The binder, an antibody Fv, covers a helical face and the neighbouring loops of a phage gp6-like head-tail connector protein from Spartinivicinus, a surface that mixes acidic and hydrophobic side chains. All structures and effects on binding described here are computed, not measured.

Target sequence: MLELNLVKKHLNIDEEITEDDAYVQVLIEAAIANFESTTQRPLVQDNPTDIAVVITREIEIGLLMLIGHWYNNRESVVIGGVVSELPLSTQTIWNKYRFKSL

Starting design: VH: QVQLVQSGAEVKKPGASVKVSCKAFGYNFLLYSIHWVRQAPGQGLEWVGWILPIAGITNYAQKFQGRVTMTRDTSISTAYMELSRLRSDDTAVYYCARSLWPGPTIGIWGQGTMVTVSS VL: DIQMTQSPSSVSASVGDRVTIACRASESIGFRVNWYQQRPGKAPQLLIYALSVLHSGVPSRFSGSGSGTDFTLTINSLQPEDFATYYCQQYKNNLYTFGGGTKLEIK

Co-folded model of the target and the binder:
Amino acid sequence: MLELNLVKKHLNIDEEITEDDAYVQVLIEAAIANFESTTQRPLVQDNPTDIAVVITREIEIGLLMLIGHWYNNRESVVIGGVVSELPLSTQTIWNKYRFKSL
Amino acid sequence: QVQLVQSGAEVKKPGASVKVSCKAFGYNFLLYSIHWVRQAPGQGLEWVGWILPIAGITNYAQKFQGRVTMTRDTSISTAYMELSRLRSDDTAVYYCARSLWPGPTIGIWGQGTMVTVSS
Amino acid sequence: DIQMTQSPSSVSASVGDRVTIACRASESIGFRVNWYQQRPGKAPQLLIYALSVLHSGVPSRFSGSGSGTDFTLTINSLQPEDFATYYCQQYKNNLYTFGGGTKLEIK
Repeated sequence: MLELNLVKKHLNIDEEITEDDAYVQVLIEAAIANFESTTQRPLVQDNPTDIAVVITREIEIGLLMLIGHWYNNRESVVIGGVVSELPLSTQTIWNKYRFKSL
Repeated sequence: QVQLVQSGAEVKKPGASVKVSCKAFGYNFLLYSIHWVRQAPGQGLEWVGWILPIAGITNYAQKFQGRVTMTRDTSISTAYMELSRLRSDDTAVYYCARSLWPGPTIGIWGQGTMVTVSS
Repeated sequence: DIQMTQSPSSVSASVGDRVTIACRASESIGFRVNWYQQRPGKAPQLLIYALSVLHSGVPSRFSGSGSGTDFTLTINSLQPEDFATYYCQQYKNNLYTFGGGTKLEIK
């Protein structure tokens, strides 16, 4: 899964600056939950199944874009909660992994 | 190498409180949720709640709202669960368990702490 | 809270048998089910997560399946070390509920 220090690099936060680490960690977990809620598919590190999706570079980018959006707007997010409208780039990526609806 | 070591067995009277500790080894304590799960003798597993150590945020099962408090001391990598107003049906083994990754899956379990509530 | 109803409560089987254990959620939980194995006197251990993903080191004779509200753990070619109690567990909305457990006894 997405590492805290990788996300901090994306957010342009030096590794030794820890003031926002708690907030960023919550954003990481909320972003993963958002993928799973939106696609109805579990996101896994390895061992894909007919429903489980292995985290790819593309999905990583979608997560980073979503976290960056929340971080820059200082949004209050809840792990597993309903969130505001997704960034267009994240929405485009998630849509590739959704099962077609009825 | 990843290990959770819990405090020893406790015997309490009804109406008292108990505080069980869970010390973490071999990983970054801050980044993984700690769950508490109990098991009464001869019974199944019952989830009590979780804490995310870096943020101190908690989520409790509805049954335990108002009686349970989960805390941590980040300086000693230790999580705590306190259960108040004990009753005889709180007699159980209490497990702490770490998430497998930062996420919702309970993966790594402590050895359990027996809490006995008797008059 | 979401209830998880597990059946049967116990099962007796021989080495080499195929065993299935069912779990039903009180509402749709999608893929959000895990399975745990607990040997007598031991802490539980993760077996399967996210419906069907085997945890590291779990033998391929174990599999998970289902959807929505109905879930199954299958053990193909039962081995002596599989004698244990098995629990399903849901994790929708960061709330967690275990099934009542299924005790597997080997004849």

Numbering is sequential along each chain, without an antibody scheme. Binder residues are marked heavy or light, and unmarked residues belong to the target.

## Variant 1: light F31I

Light F31 lies against target E36, Q40, R41, P42 and I51. With isoleucine there, the design ranks far worse than the start, and its placement becomes uncertain. A flat ring probably spans this junction of helix and loop better than a short, branched side chain.

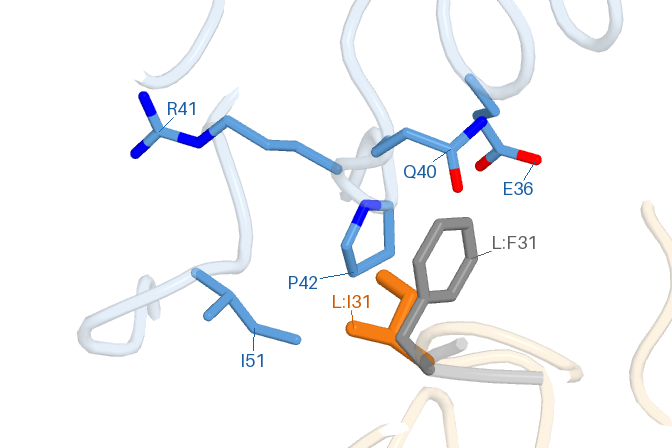
Light F31I laid onto the earlier pose near E36, R41 and P42, with the old side chain gray, the new one orange and target residues blue. Here and below, any dashes link polar atoms that lie close in one sampled model; the text goes by what most predictions agree on, which may be fewer bonds.

## Variant 2: heavy G103D

Heavy G103, in CDR-H3, only grazes E29. Aspartate makes the modelled interaction much weaker, and no reliable pose emerges. Repulsion from E29 is plausible, as is the loss of glycine's backbone freedom.

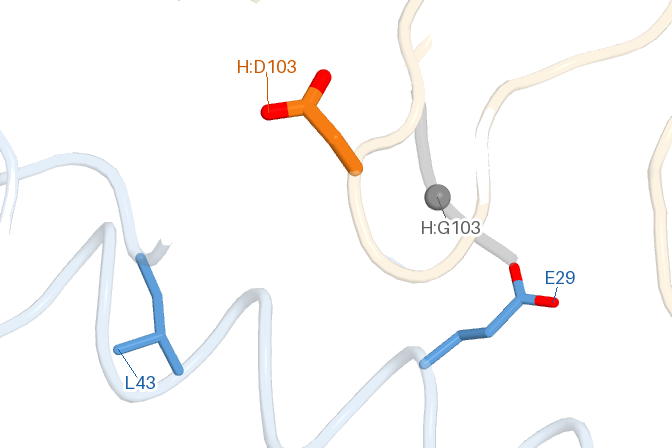
Heavy G103D laid onto the earlier pose, with target E29 and L43.

## Variant 3: heavy W101Y/G103F/light V53T

Heavy W101 has no consistent partner, heavy G103 grazes E29, and light V53 skims the loop around V44 and T49. The combination ranks far worse. Without a dependable pose, contacts cannot show which mutation is responsible.

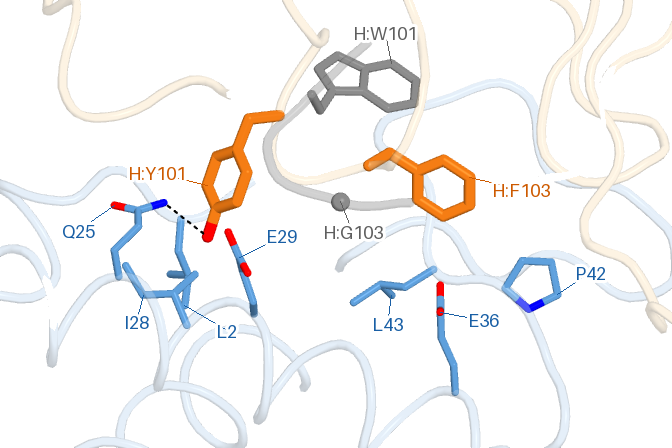
Heavy W101Y/G103F with target residues including I28, E29 and L43.

## Variant 4: heavy I54L/light F31W

Heavy I54 rests on D21, A22 and Q25, while light F31 covers the patch around P42. Although both mutations are conservative, the modelled interaction weakens sharply and the pose is unresolved. Shape may matter as much as hydrophobicity at one or both sites.

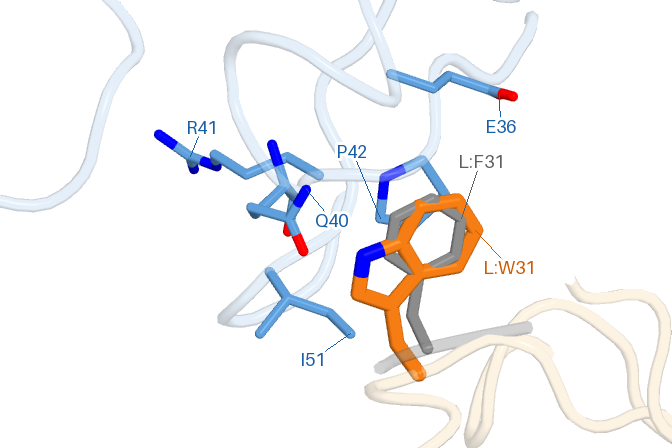
Light F31W with target E36, Q40, R41, P42 and I51.

## Variant 5: heavy S33K/light Y49Q

Heavy S33 makes no lasting contact, and light Y49, in the framework, just brushes V44. This variant ranks better and becomes the running best, carrying both mutations forward.

Heavy K33 forms a salt bridge with E29, while light Q49 stays marginal. Heavy L31 gains packing on L4 and a backbone hydrogen bond to Q25, which heavy L52 also meets. The light chain gives up hydrogen bonds to T49 and I79, and light F31 leaves I51. Charge pairing is the likeliest benefit, though neither mutation is tested alone.

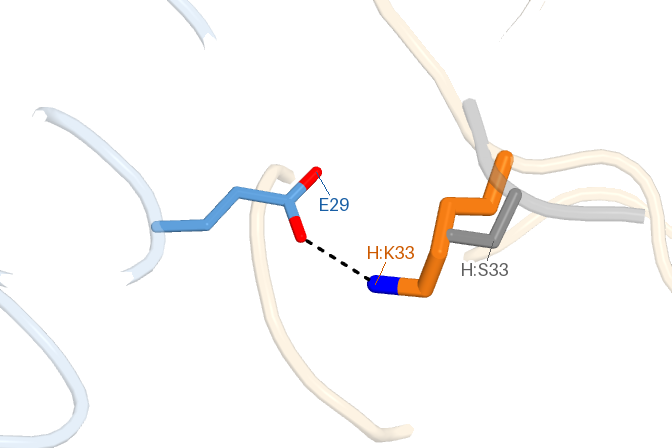
Heavy S33K with target E29.

## Variant 6: heavy I54P

Proline replaces the CDR-H2 isoleucine that sits on D21, A22 and Q25. The result ranks far below the running best. Heavy P54 keeps A22 and Q25 but loses D21, and heavy L31 stops packing against Q25. Proline's shorter reach and constrained backbone may loosen this edge of the interface.

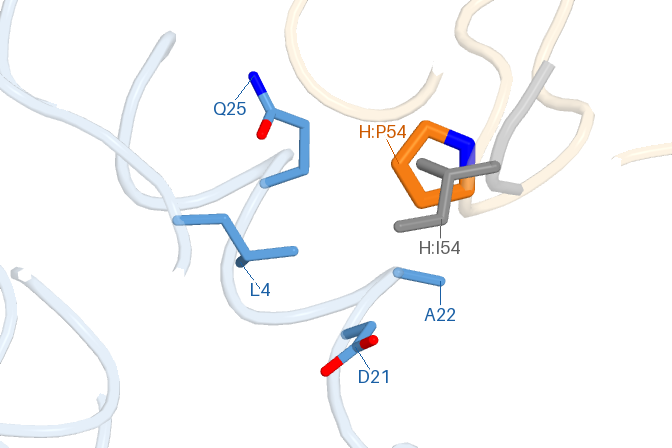
Heavy I54P with target L4, D21, A22 and Q25.

## Variant 7: heavy L31Q/light V53L

In the running best, heavy L31 engages L4 and Q25, and light V53 leans on V44 and N47. Mutating both leaves a much weaker modelled interaction and no trustworthy pose. Polar glutamine may suit L4 poorly, or leucine may fit the loop badly.

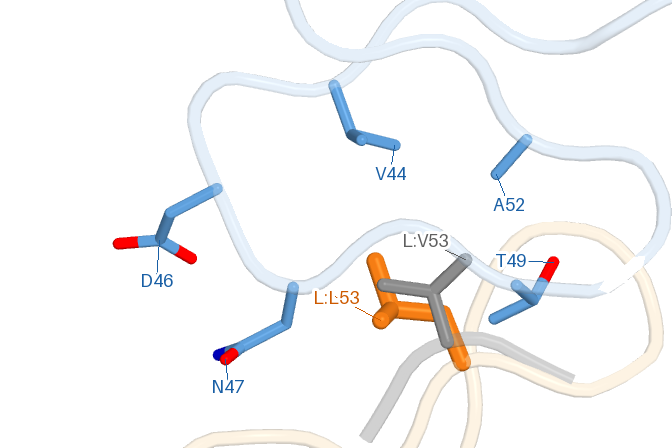
Light V53L with target V44, D46, N47, T49 and A52.

## Variant 8: heavy S99T

This mutation adds a methyl group to a CDR-H3 residue with no regular target contact. The design ranks better, so heavy T99 joins the running best. Threonine also stays off the target, but heavy L52 now packs against E29. The effect seems indirect, perhaps through a steadier loop.

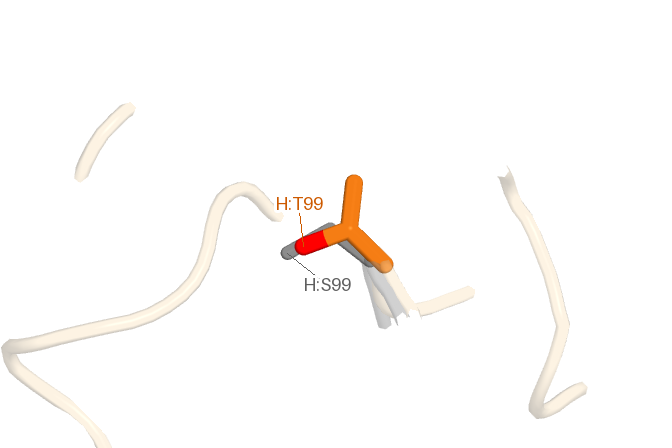
Heavy S99T, with no target residue close enough to draw.

## Variant 9: light F31M/R32S/V53L

Light F31 covers E36 and Q40 through P42, light R32 skims E36, S37 and Q40, and light V53 meets V44 and N47. The modelled interaction gets far weaker. The binder adopts a different pose, with light M31 on D21, A22 and Q25, light S32 near E29, and light L53 on Y23 and V26. Losing the phenylalanine may release the light chain from its patch, though the other mutations could contribute.

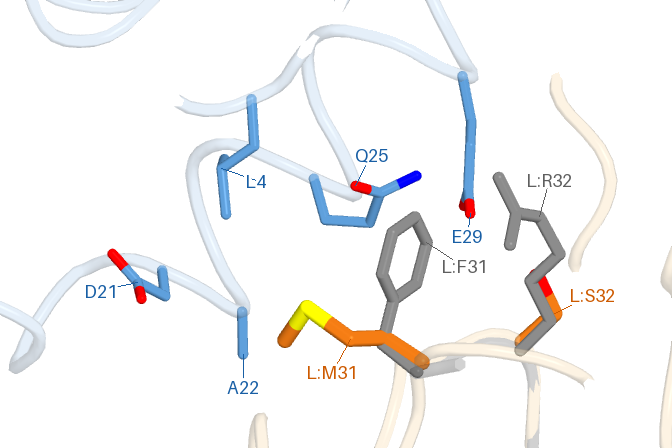
Light F31M/R32S, with the old binder laid onto the new pose near target D21, A22, Q25 and E29.

## Variant 10: heavy L100I/P104R/light F31M

Heavy L100 and heavy P104 make only glancing contact with Q45 and E36 respectively, whereas light F31 packs against its usual patch. This set ranks far worse and cannot be placed reliably. The cause is not isolated, but every replacement of light F31 so far accompanies a large loss.

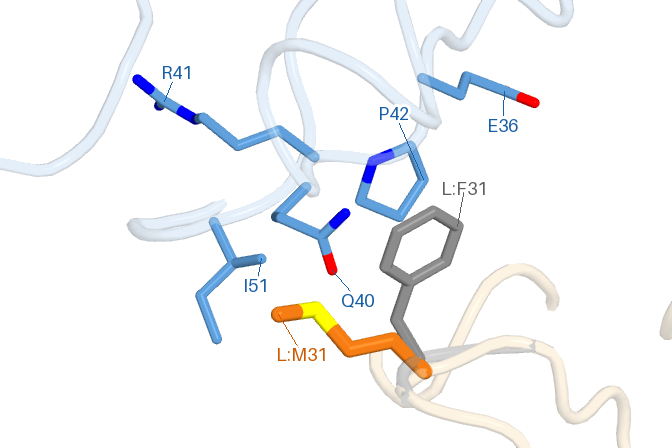
Light F31M with target E36, Q40, R41, P42 and I51.

## Variant 11: heavy G103F

Heavy G103, which has no stable contact in the running best, receives an aromatic ring. A much weaker modelled interaction follows, with no settled pose. With its present neighbours, the loop may be unable to accommodate the bulk.

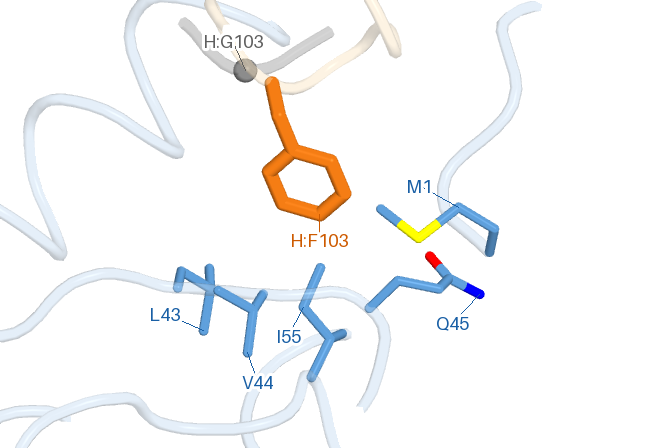
Heavy G103F with target M1, L43, V44, Q45 and I55.

## Variant 12: heavy G103F/P104W/light R32Y

Heavy G103 lacks a partner, heavy P104 brushes E36, and light R32 skims E36, S37 and Q40. With aromatics at all three positions, the design ranks better, and all three enter the running best.

Heavy F103 lies on I28, E29 and I32. Heavy W104 covers E29, I32 and A33 and hydrogen-bonds to E36, which light Y32 only grazes. Heavy W101 gains V44 and a hydrogen bond to the backbone of target L2, and heavy Y32 bonds to E3, although some packing elsewhere on the helix is lost. Since heavy G103F alone ranks far worse, its value depends on its companions. Replacing the adjacent proline may let both rings reach the helix.

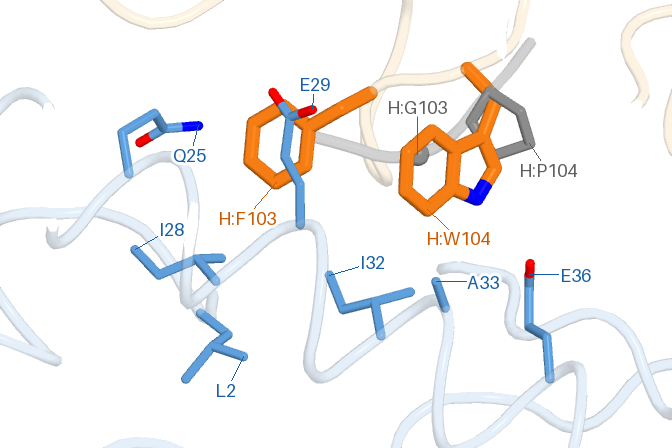
Heavy G103F/P104W with target residues including I28, E29, I32, A33 and E36.

## Variant 13: heavy W101Y/light A50T/V53I

Heavy W101 now nestles among M1, I32, L43, V44, Q45 and I55, while light A50 touches P42 and light V53 touches V44. The modelled interaction gets weaker. Heavy Y101 keeps the backbone bond to target L2 but packs only against M1 and Q45. Light T50 stays on P42, and light I53 shifts to T49. Tyrosine probably underfills the hydrophobic pocket, though the light mutations may share the cost.

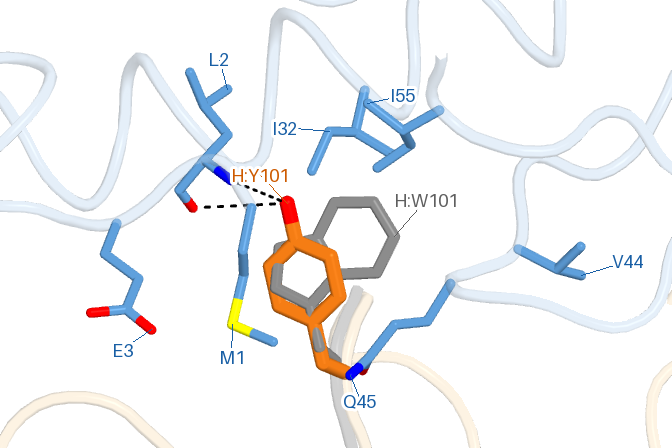
Heavy W101Y with target residues including M1, L2, I32, Q45 and I55.

## Variant 14: heavy W104P

This reversion removes the indole that covers E29, I32 and A33 and bonds to E36. It ranks far worse. Proline makes no lasting contact, heavy W101 loses M1 and L43, and heavy F103 picks up V44 and Q45. The single mutation isolates the importance of heavy W104, which appears both to grip the helix and to position its neighbours.

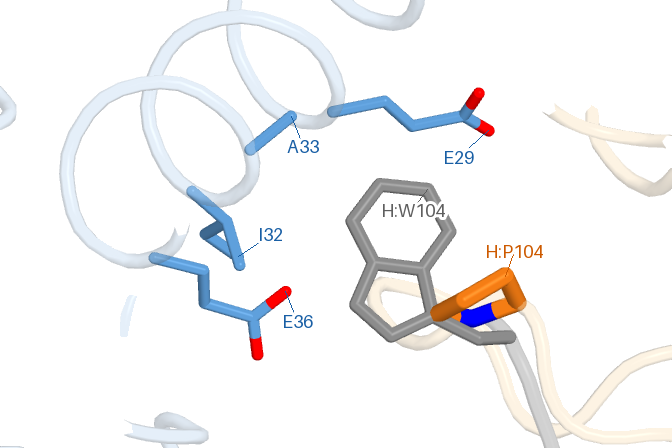
Heavy W104P with target E29, I32, A33 and E36.

## Variant 15: light F31S

A small, polar serine replaces the ring lying across E36, Q40, R41 and P42. The modelled interaction weakens greatly, leaving the pose in doubt. Even with the added CDR-H3 contacts, the design seems to need this phenylalanine's packing.

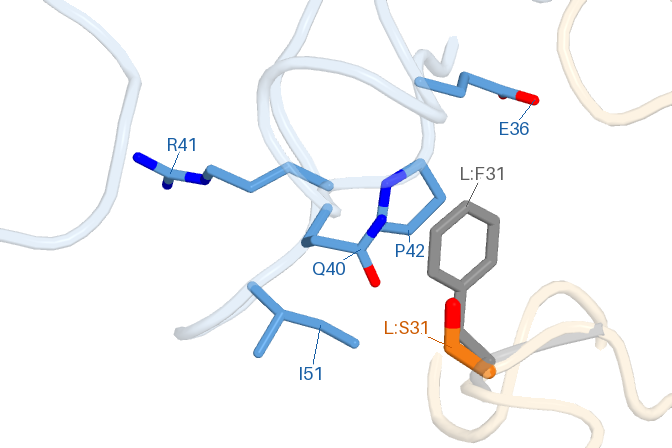
Light F31S laid onto the earlier pose, with target E36, Q40, R41, P42 and I51.

## Variant 16: heavy L31N/W101L/W104H

Heavy L31 contacts L4 and Q25, heavy W101 fills its pocket, and heavy W104 lies along the helix. Their replacements together rank far worse. Heavy N31 hardly reaches its partners, heavy L101 retains only M1 and Q45, and heavy H104 keeps the E36 hydrogen bond without the packing. Reduced nonpolar burial across these sites is the likely reason.

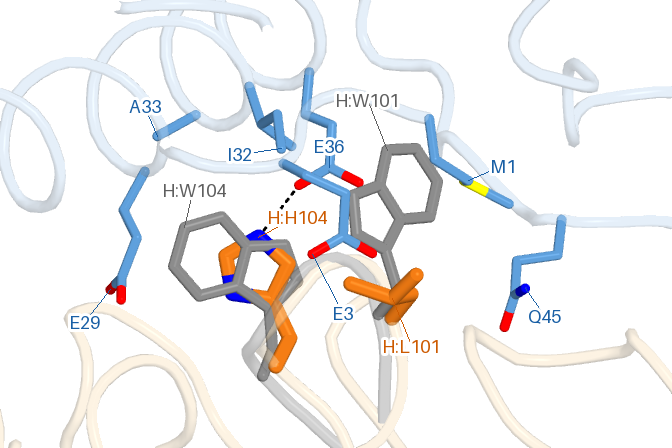
Heavy W101L/W104H with target residues including M1, I32, E36 and Q45.

## Variant 17: heavy F103R/light Q49F/L54E

Heavy F103 rests on I28, E29 and I32, light Q49 has no steady partner, and light L54 brushes N47. Here the modelled interaction is much weaker. Heavy R103 only skims target L2, Q25 and E29, forming no salt bridge, and heavy W101 loses L43 and its hydrogen bond. Light F49 gains V44, while light E54 remains peripheral. Losing the ring on the helix probably outweighs that gain.

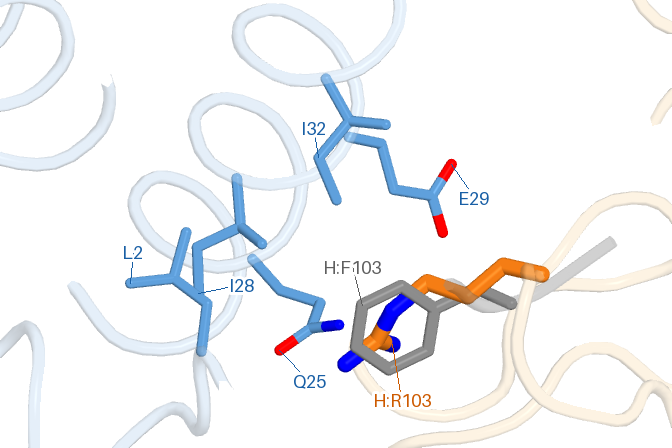
Heavy F103R with target L2, Q25, I28, E29 and I32.

## Variant 18: heavy I54A/W104R

Heavy I54 covers D21, A22 and Q25, and heavy W104 combines helix packing with its bond to E36. The pair ranks worse. Heavy A54 loses D21, while heavy R104 trades the packing for a salt bridge with E36. That bridge may explain why the loss is milder than with proline, but the two mutations cannot be separated.

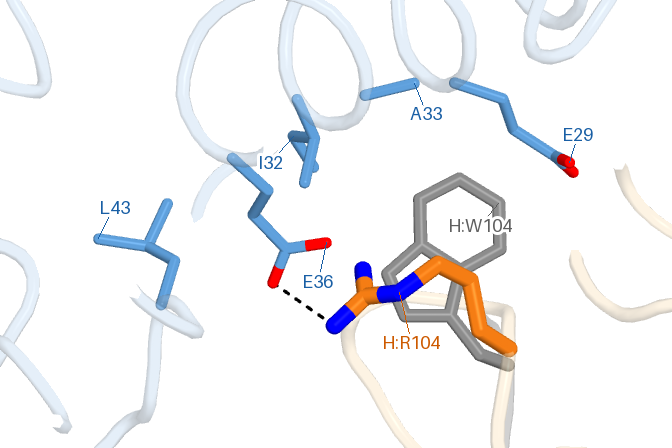
Heavy W104R with target E29, I32, A33, E36 and L43.

## The resulting design and its interface

Variant 12 is the overall best and ranks far better than the start. It carries heavy S33K/S99T/G103F/P104W and light R32Y/Y49Q.

Final design: VH: QVQLVQSGAEVKKPGASVKVSCKAFGYNFLLYKIHWVRQAPGQGLEWVGWILPIAGITNYAQKFQGRVTMTRDTSISTAYMELSRLRSDDTAVYYCARTLWPFWTIGIWGQGTMVTVSS VL: DIQMTQSPSSVSASVGDRVTIACRASESIGFYVNWYQQRPGKAPQLLIQALSVLHSGVPSRFSGSGSGTDFTLTINSLQPEDFATYYCQQYKNNLYTFGGGTKLEIK

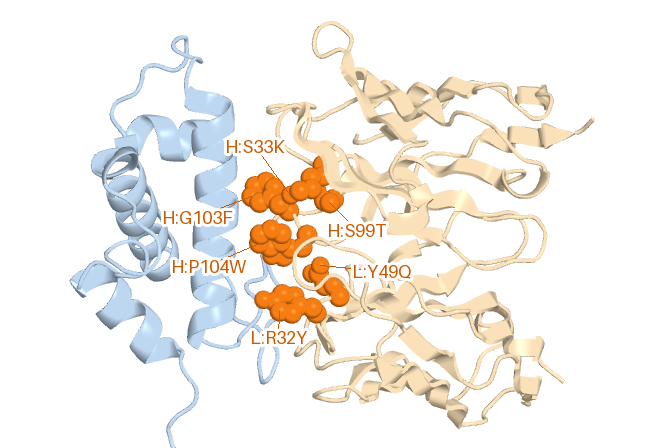
The whole final complex, with the target pale blue, the binder pale orange and side chains that differ from the start as orange spheres.

The predictions favor an aromatic CDR-H3 around target I32: heavy W101 in the pocket lined by M1, L43 and I55, with heavy F103 and heavy W104 together on the helix. The evidence is most direct for heavy W104. They also favor partners for the nearby acids, namely heavy K33 for E29 and a hydrogen-bond donor that also packs well for E36. Heavy T99 appears to help indirectly, while the contributions of light Y32 and light Q49 remain unresolved.

On the flanks, the predictions favor phenylalanine at light 31 against the P42 patch, isoleucine at heavy 54 against D21, A22 and Q25, and, less certainly, leucine at heavy 31. They disfavor replacing light F31, shrinking either CDR-H3 tryptophan, placing a charge at heavy 103, or putting phenylalanine there while heavy 104 remains proline.